Biochemist: The target is the CGNR zinc finger domain-containing protein from Actinomycetes, and the binder is a small designed protein.
Target sequence: MVVRSAAPGRLELVRSFLNTWRLPHDTRVPEDRLPDLVANPWEWRKVLPGVPHGHRRELDELTELRTALRHTLGIQAPYELRDWLDRHPVLVTIGEEQPIEHRPRDPGAAAALLALVVDGVAQRRWARLKACPDCKHVFYDHSRNGTRTWCGMYANQPGGRACGSIAKVRAYRERKRDQPSTADS
Starting binder sequence: MRVSIYPAPPGPDGRRRYDVEVWLPGLSARDRLRRALDTLRRIFPNAEILRSDSDINSVLFAIAVDN

Co-folded model of the target and the binder:
């Protein structure tokens, strides 16, 4: 059975944006695609269709936004995003065929992405958007109770056991190496 | 409406290339394409359209401009 990772609706665009940063399983060297995407609107469109192309001058802001969003993953109400929403306000409108629409007030990629985030939070879907503790792949938790913690890249094992097994072995080795000092002050 | 124009590497024929994004949210797909084409022809009246793609908010063109 293939474990589904895609987020529903337009929240998938936010997941795609977050996955522009990767930690490849084989090399363990971080890769960042944002610089290439801001340089090429055709590549941007493949990854983020319907989001305005991020201009080169926006690269630092988009990188910071990606980090801030990743820090809030799995949280029901990501309150720390308030400062971002102060800079990039989101409008609530009534859609012609949708009851509620979230639109950015201002132009640009960051504003558009934040409007999508707000929509995901309003639909109570943000808590299900998670990063795998091992490979940092951002996935949507489709499980009944929202309890999936691993990306499921190795779906032949229940609950993405291959990623979980690797993380457990790594954590065990780190605890044995980094045993805490005795608390004598 | 917003128009963004990006220089692109020249092709094998040496003509100048651009990628042009016309941002037109809130329109039907047909109206968006029609207005994007009209806008492109006004800015680049002699351009050859090499590629186009429409999404829900925009049309992206690759064009070659005769020297």
């Amino acid at each position: 059975m293939v474990v589904r990772s895609a987020a529903p609706g337009r929240l998938e665009l936010v997941r795609s944006f977050l996955n522009t940063w990767r930690l490849p399983h084989d090399t363990r060297v971080p890769e960042d695609r944002l610089p290439d995407l801001v340089a090429n609107p055709w590549e941007w469109r493949k990854v983020l269709p319907g989001v305005p192309h991020g201009h080169r001058r926006e690269l630092d802001e988009l990188t910071e936004l990606r980090t801030a969003l990743r820090h809030t993953l799995g949280i029901q109400a990501p309150y720390e995003l308030r400062d971002w929403l102060d800079r990039h306000p989101v409008l609530v409108t009534i859609g012609e065929e949708q009851p509620i629409e979230h639109r950015p007030r201002d132009p640009g990629a960051a504003a558009a992405l934040l409007a999508l985030v707000v929509d995901g939070v309003a639909q109570r879907r943000w808590a299900r958007l998670k990063a795998c503790p091992d490979c940092k792949h951002v996935f949507y938790d489709h499980s009944r109770n929202g309890t999936r913690t691993w990306c499921g890249m190795y779906a032949n094992q229940p609950g993405g056991r291959a990623c979980g097994s690797i993380a457990k072995v790594r954590a065990y080795r780190e605890r044995k190496r980094d045993q805490p000092s005795t608390a004598d002050s | 409406m917003r128009v963004s124009i990006y220089p692109a590497p020249p092709g094998p024929d040496g003509r100048r290339r651009y990628d042009v994004e016309v941002w037109l949210p809130g329109l039907s797909a047909r109206d968006r394409l029609r207005r994007a084409l009209d806008t492109l022809r006004r800015i680049f009246p002699n351009a050859e359209i090499l590629r186009s793609d429409s999404d829900i908010n925009s049309v992206l063109f690759a064009i070659a401009v005769d020297n």
Every structure and ranking we discuss is computed, and nobody has measured whether any of these designs binds. The first mutant carries one swap, L60F, on the binder's fourth strand. How does it fare against the starting design?

Structural biologist: It ranks far worse, so the starting design remains the incumbent. The binder's L60 packs against the target's P41, W42 and R45. With F60 the model no longer settles on a reliable placement, so new contacts can't be read. My inference is size: a bulky aromatic ring may not fit where leucine does.

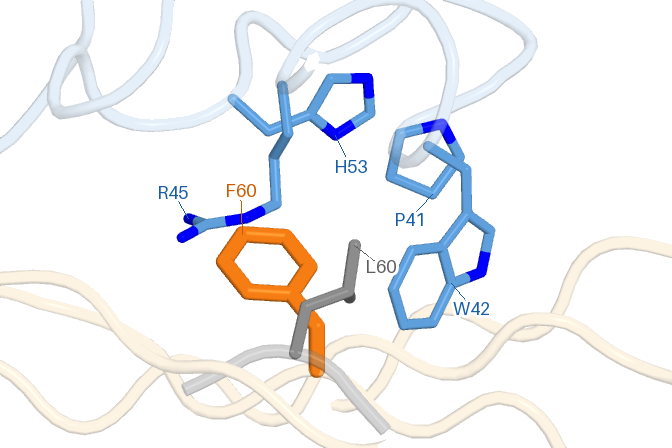
Close-up of L60F, with the old side chain in gray, the new one in orange and the target's P41, W42, R45 and H53 in blue. In every panel, a dashed line is a polar contact in that particular model; the text follows the consensus of the predictions, so the two can differ.

Biochemist: Next, a double mutant: Y6H on the first strand, together with L60D on the fourth. What happens?

Structural biologist: The modelled interaction gets much weaker, and the incumbent stands. The binder's Y6 packs on the target's P41, H53 and H55 and hydrogen-bonds to H53, while L60 covers P41, W42 and R45. The mutant has no trustworthy placement. Putting a charged aspartate where a greasy leucine met proline and tryptophan probably hurts, but the pair doesn't show how much each swap costs.

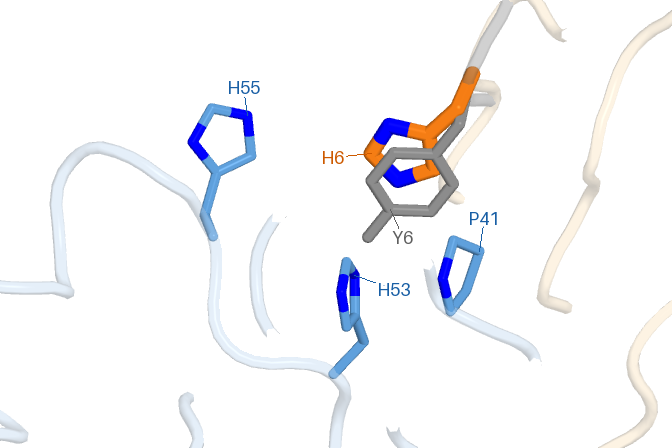
Close-up of Y6H laid onto the earlier design's pose, with the target's P41, H53 and H55.

Biochemist: Now D55I on the third strand and F61E on the fourth. Does the mutant hold up?

Structural biologist: No, it is far inferior by the score, and nothing is carried forward. The binder's D55 makes a salt bridge with the target's R45 and a side-chain hydrogen bond to the backbone of G50. F61 only skims W42. The new arrangement can't be modelled with confidence. Isoleucine has no charge to offer R45, which likely matters, although F61E may contribute too.

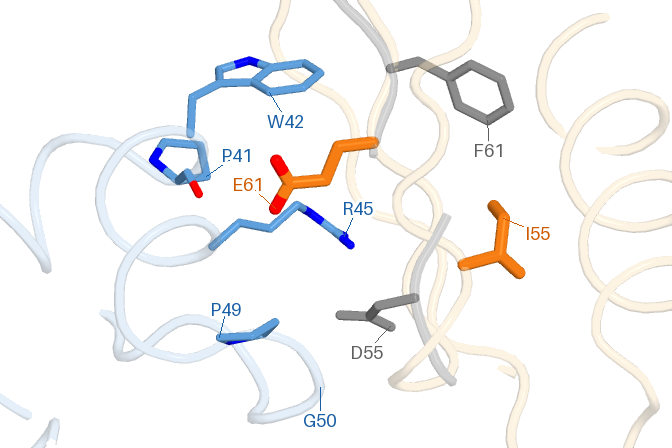
Close-up of D55I and F61E laid onto the earlier design's pose, with the target's P41, W42, R45, P49 and G50.

Biochemist: Back to position 60 with a smaller side chain: L60A alone.

Structural biologist: This mutant ranks worse, though not drastically so, and the incumbent keeps its place. A60 still touches the target's W42 and R45 but loses P41. The backbone of the binder's D53 gains a hydrogen bond to R45, which doesn't make up the difference. The likely reason is that alanine is too small to cover all that leucine covered.

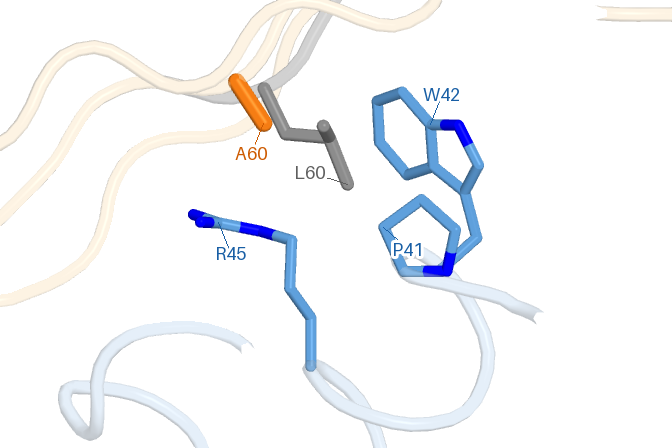
Close-up of L60A, with the target's P41, W42 and R45.

Biochemist: Then W23Y on the second strand, paired with I56F in a loop. Where does that land?

Structural biologist: It ranks better and becomes the new incumbent, with both swaps carried forward. W23 packed on the target's G50, V51 and P52, whereas Y23 keeps only P52. I56 hardly met G50, but F56 now packs on R10, P49 and G50, and the neighbouring N57 gains packing on G50. The larger aromatic at 56 plausibly offsets what is lost at 23, but the swaps came together, so that remains an inference.

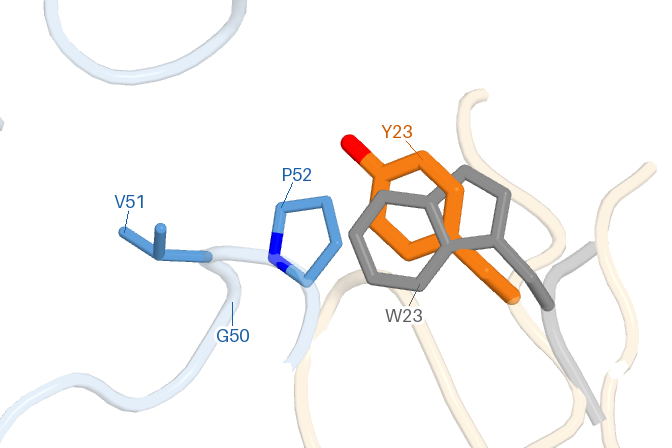
Close-up of W23Y, with the target's G50, V51 and P52.

Biochemist: On that background, Y6H returns, this time with L60R.

Structural biologist: The prediction is far worse, and the incumbent is unchanged. Y6 still had its packing on the target's P41, H53 and H55 and its hydrogen bond to H53, and L60 still covered P41, W42 and R45. The mutant can't be placed reliably. Arginine brings a positive charge close to the target's own R45, a probable source of repulsion, but the share due to Y6H is unknown.

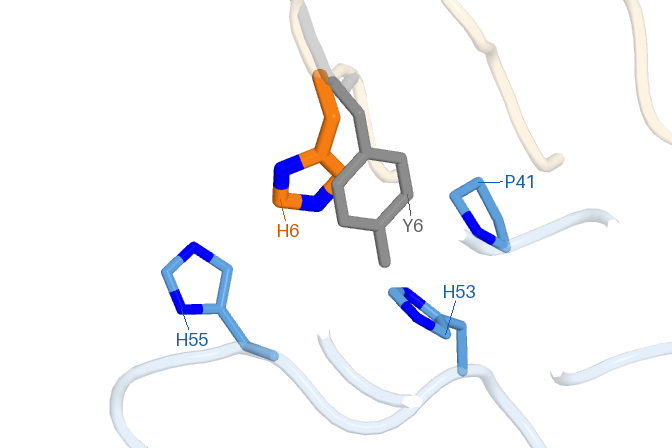
Close-up of Y6H laid onto the earlier design's pose, with the target's P41, H53 and H55.

Biochemist: What about two third-strand acids at once, D53V and D55N?

Structural biologist: The modelled interaction weakens severely, so neither swap is kept. In the incumbent both aspartates form salt bridges with the target's R45. D53 also packs on W42, and D55 packs on P49 and bonds to the backbone of G50. No dependable pose emerges for the mutant. Valine and asparagine are both uncharged, so the likely problem is that R45 loses both negative partners.

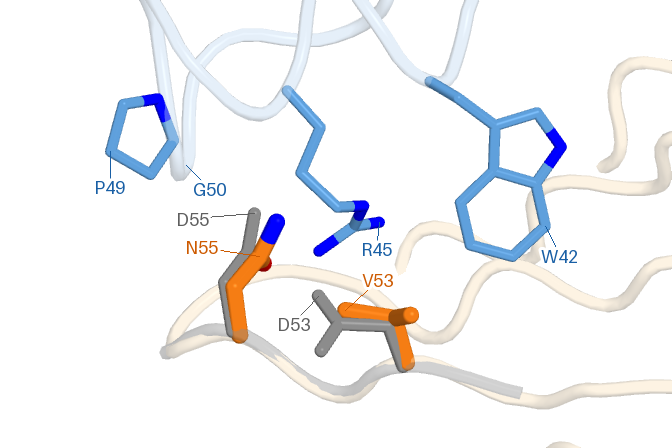
Close-up of D55N and D53V laid onto the earlier design's pose, with the target's W42, R45, P49 and G50.

Biochemist: Moving to the first strand, R2T by itself?

Structural biologist: This one is superior by the score and takes over as the incumbent, now with T2. In the previous design R2 made only loose contacts with the target's P52, H53, E58, P107, G108 and A109. T2 just grazes P107. Fewer contacts don't account for a better ranking, so the cause stays open.

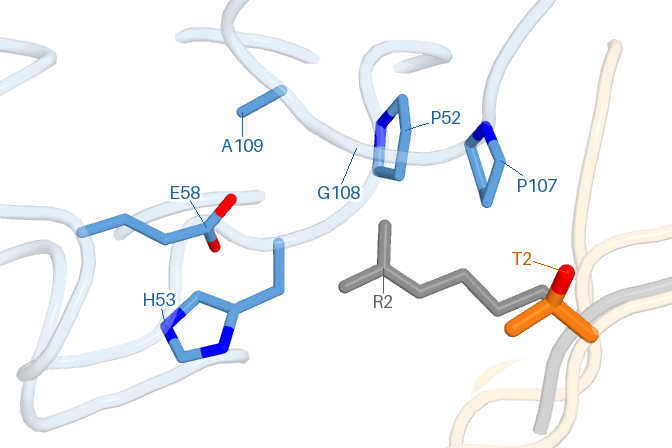
Close-up of R2T, with the target's P52, H53, E58, P107, G108 and A109.

Biochemist: Next come Y6L on the first strand and E21S on the second.

Structural biologist: Together they rank worse, and the incumbent stays. L6 keeps its packing on the target's P41 but gives up H53 and H55, along with the hydrogen bond to H53. E21's side chain had bonded to the backbone of H53, and S21 makes no lasting contact. Losing two polar links to H53 may explain the drop, but this mutant can't say which loss counts.

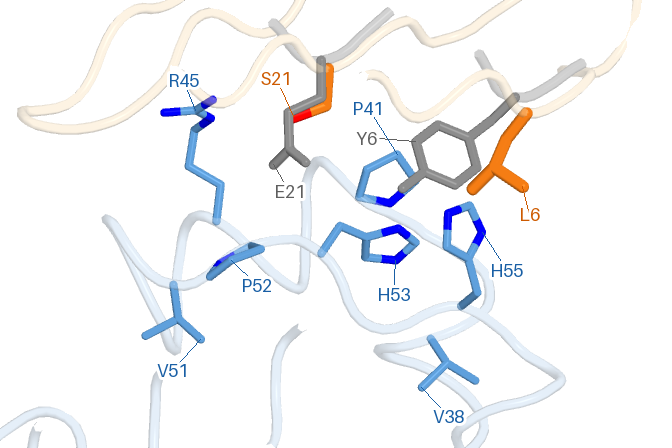
Close-up of Y6L and E21S, with target residues including P41, P52, H53 and H55.

Biochemist: And S4R on the first strand with R51Y on the third?

Structural biologist: Far worse by the score, so both are dropped. S4 only brushes the target's H55, while R51 packs on W42. The model gives no pose for the mutant that we can rely on. The earlier contacts don't tell us why the pair fails so badly, or which swap is responsible.

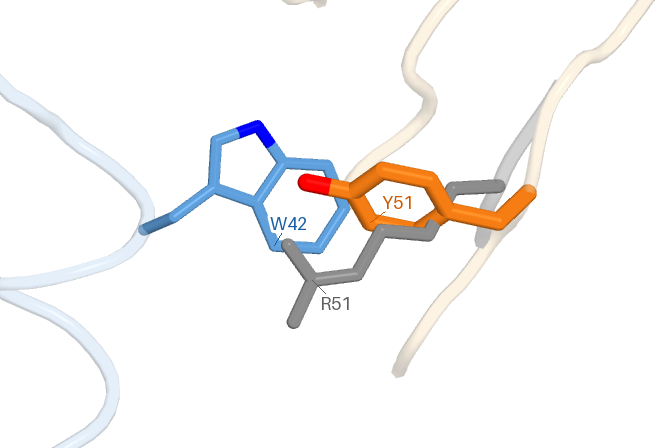
Close-up of R51Y laid onto the earlier design's pose, with the target's W42.

Biochemist: Now S54W at the end of the third strand and N57S in the loop.

Structural biologist: The mutant ranks far worse, and the incumbent holds. S57 keeps N57's packing on the target's G50 and its hydrogen bond to that residue's backbone. W54, like S54, has only slight contact with R45. What disappears is the salt bridge between the binder's D53 and R45. A bulky tryptophan nearby might disturb that bridge, though the pairing leaves this uncertain.

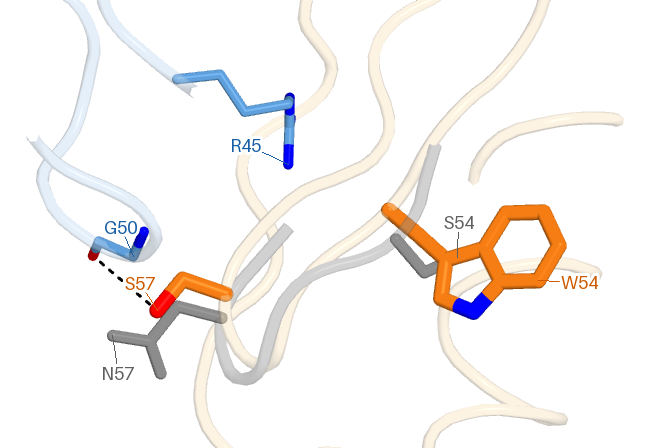
Close-up of N57S and S54W, with the target's R45 and G50.

Biochemist: F56 came in alongside another swap. Here it is changed alone, to histidine: F56H.

Structural biologist: That is far inferior by the score, and F56 stays. F56 packs on the target's R10, P49 and G50, while H56 merely grazes P49 and G50 and loses R10. Histidine is also a ring, but a smaller and more polar one, so it probably gives this patch less greasy cover. This single swap supports F56 as an important part of the incumbent.

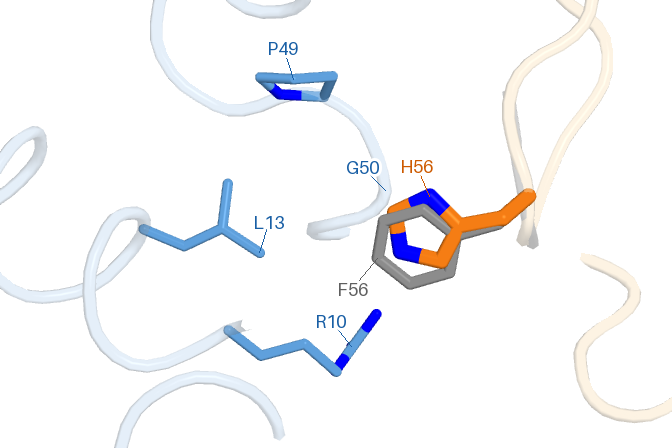
Close-up of F56H, with the target's R10, L13, P49 and G50.

Biochemist: Suppose tryptophan goes back in at 23, as Y23W, and D55F is added.

Structural biologist: The result ranks far worse, and the incumbent is untouched. Y23 packs on the target's P52. D55 packs on R45 and P49, forms the salt bridge with R45 and bonds to the backbone of G50. The mutant's placement is too uncertain to read. Phenylalanine can't supply the negative charge, a likely handicap, but the effect of Y23W isn't separable here.

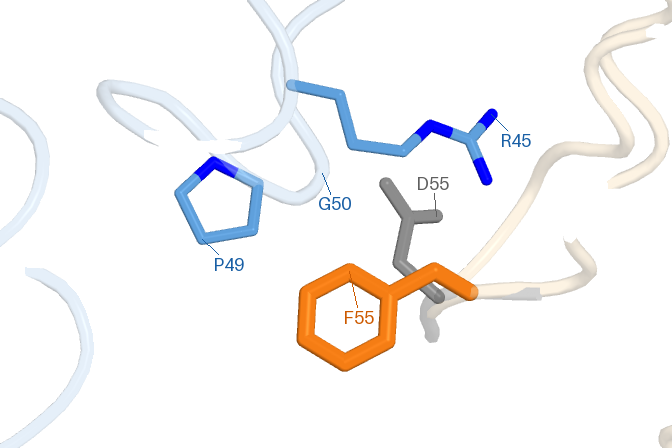
Close-up of D55F, with the target's R45, P49 and G50.

Biochemist: D55E keeps the charge and only lengthens the side chain. Does that work?

Structural biologist: No, it ranks far worse, and D55 remains. E55 barely reaches the target's R45, with no salt bridge and no bond to G50. Nearby, F56 loses R10 and N57 loses its packing on G50. New backbone hydrogen bonds from the binder's D53 and S58 to R45 don't compensate. Since the charge is the same, the extra length is the likely culprit.

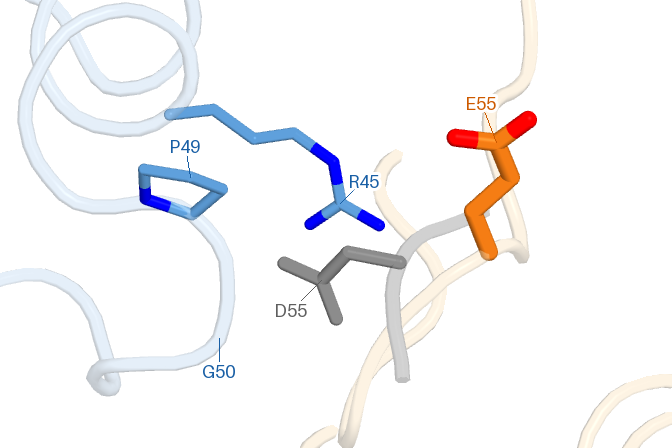
Close-up of D55E, with the target's R45, P49 and G50.

Biochemist: On the fourth strand, S58E and V59I together.

Structural biologist: The modelled interaction becomes much weaker, and neither swap is adopted. S58 hydrogen-bonds to the target's R45, and V59 scarcely touches it. The mutant has no pose worth interpreting. A glutamate near R45 looks favourable on charge alone, so the known contacts don't explain the failure.

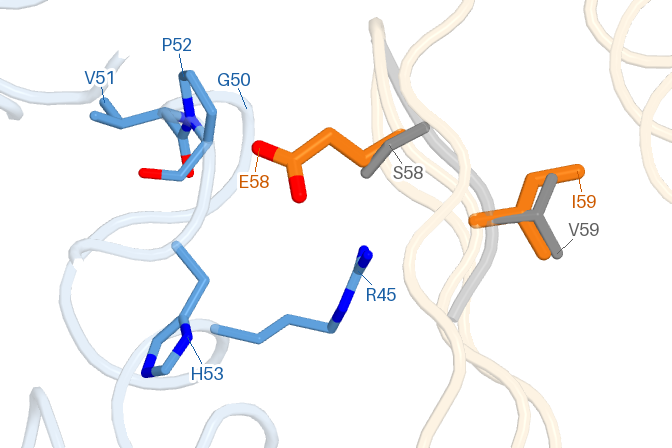
Close-up of S58E and V59I laid onto the earlier design's pose, with the target's R45, G50, V51, P52 and H53.

Biochemist: Then R51Q on the third strand with L60K on the fourth.

Structural biologist: Again far worse, with no change of incumbent. R51 packs on the target's W42, and L60 on P41, W42 and R45. The model can't position the mutant convincingly. Lysine puts a positive charge near R45 in place of a greasy side chain, which probably hurts, while the cost of R51Q alone is unknown.

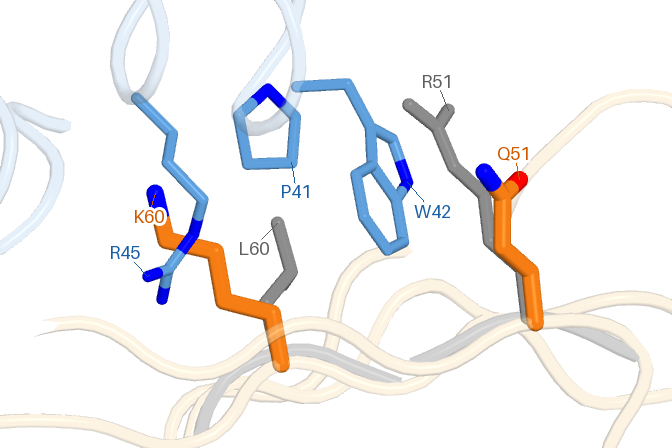
Close-up of L60K and R51Q laid onto the earlier design's pose, with the target's P41, W42 and R45.

Biochemist: Y6L comes round again, now with S54A rather than E21S.

Structural biologist: This mutant ranks better and is the new incumbent, carrying L6 and A54. L6 packs on the target's P41 but drops H53, H55 and the hydrogen bond to H53. A54 touches R45 as lightly as S54 did, and T2 now packs on P107. The contacts don't clearly explain the gain, but they do show that Y6's bond to H53 isn't essential to a good ranking.

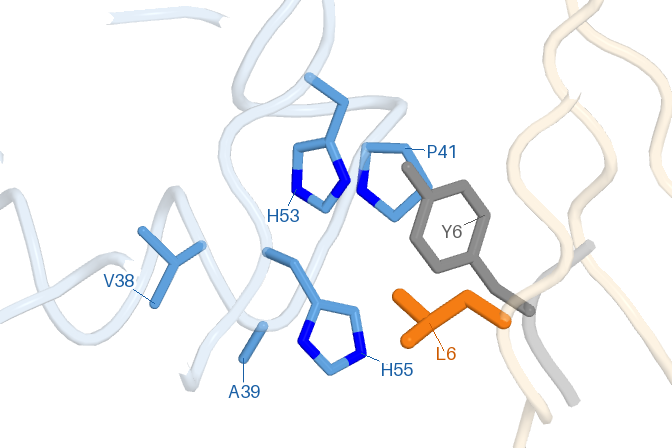
Close-up of Y6L, with the target's V38, A39, P41, H53 and H55.

Biochemist: And N57D in the loop with V59A on the fourth strand?

Structural biologist: It ranks worse, so N57 and V59 stay. D57 gains a salt bridge with the target's R10 and still packs on G50, but its bond to G50's backbone is gone. D55 also loses its salt bridge with R45 and its bond to G50, and D19 no longer packs on W42. The new charge pair seems not to repay those losses, though V59A may play some part.

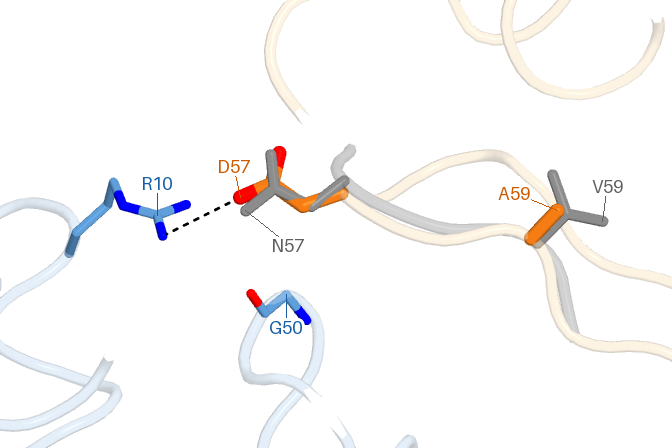
Close-up of N57D and V59A, with the target's R10 and G50.

Biochemist: Which design comes out on top overall?

Structural biologist: The incumbent with T2, L6, Y23, A54 and F56, predicted to be far better than the starting design.
Final binder sequence: MTVSILPAPPGPDGRRRYDVEVYLPGLSARDRLRRALDTLRRIFPNAEILRSDADFNSVLFAIAVDN

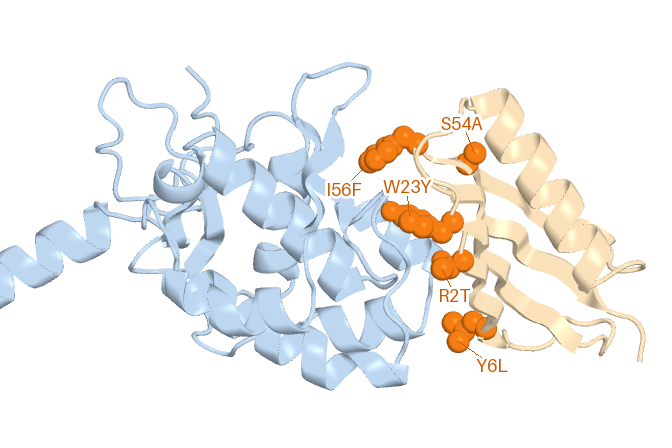
The whole final complex, with the target in pale blue, the binder in pale orange and the side chains that differ from the start as orange spheres.

Biochemist: So what does this target want from a binder?

Structural biologist: The predictions favor an acid facing the target's R45, and at 55 specifically aspartate: glutamate fails alone, and the uncharged replacements fail in company. D53 also bridges to R45, but its only swap came paired with one at 55. Leucine suits position 60, over P41, W42 and R45. Alanine is worse and phenylalanine far worse, while charged residues there fail only in pairs, so their blame is shared.

At 56, a large greasy aromatic over R10, P49 and G50 is favored, and histidine is a poor substitute. Keep N57 beside it, bonding to G50, with the caution that both its swaps had partners. Position 6 accepts leucine against P41, at least alongside A54. Retaining E21, which bonds to the backbone of H53, and R51, which packs on W42, is prudent rather than proven. Threonine is favored over arginine at 2, for reasons the contacts don't reveal. Above all, avoid trading the contacts with R45 and G50 for a new charge elsewhere.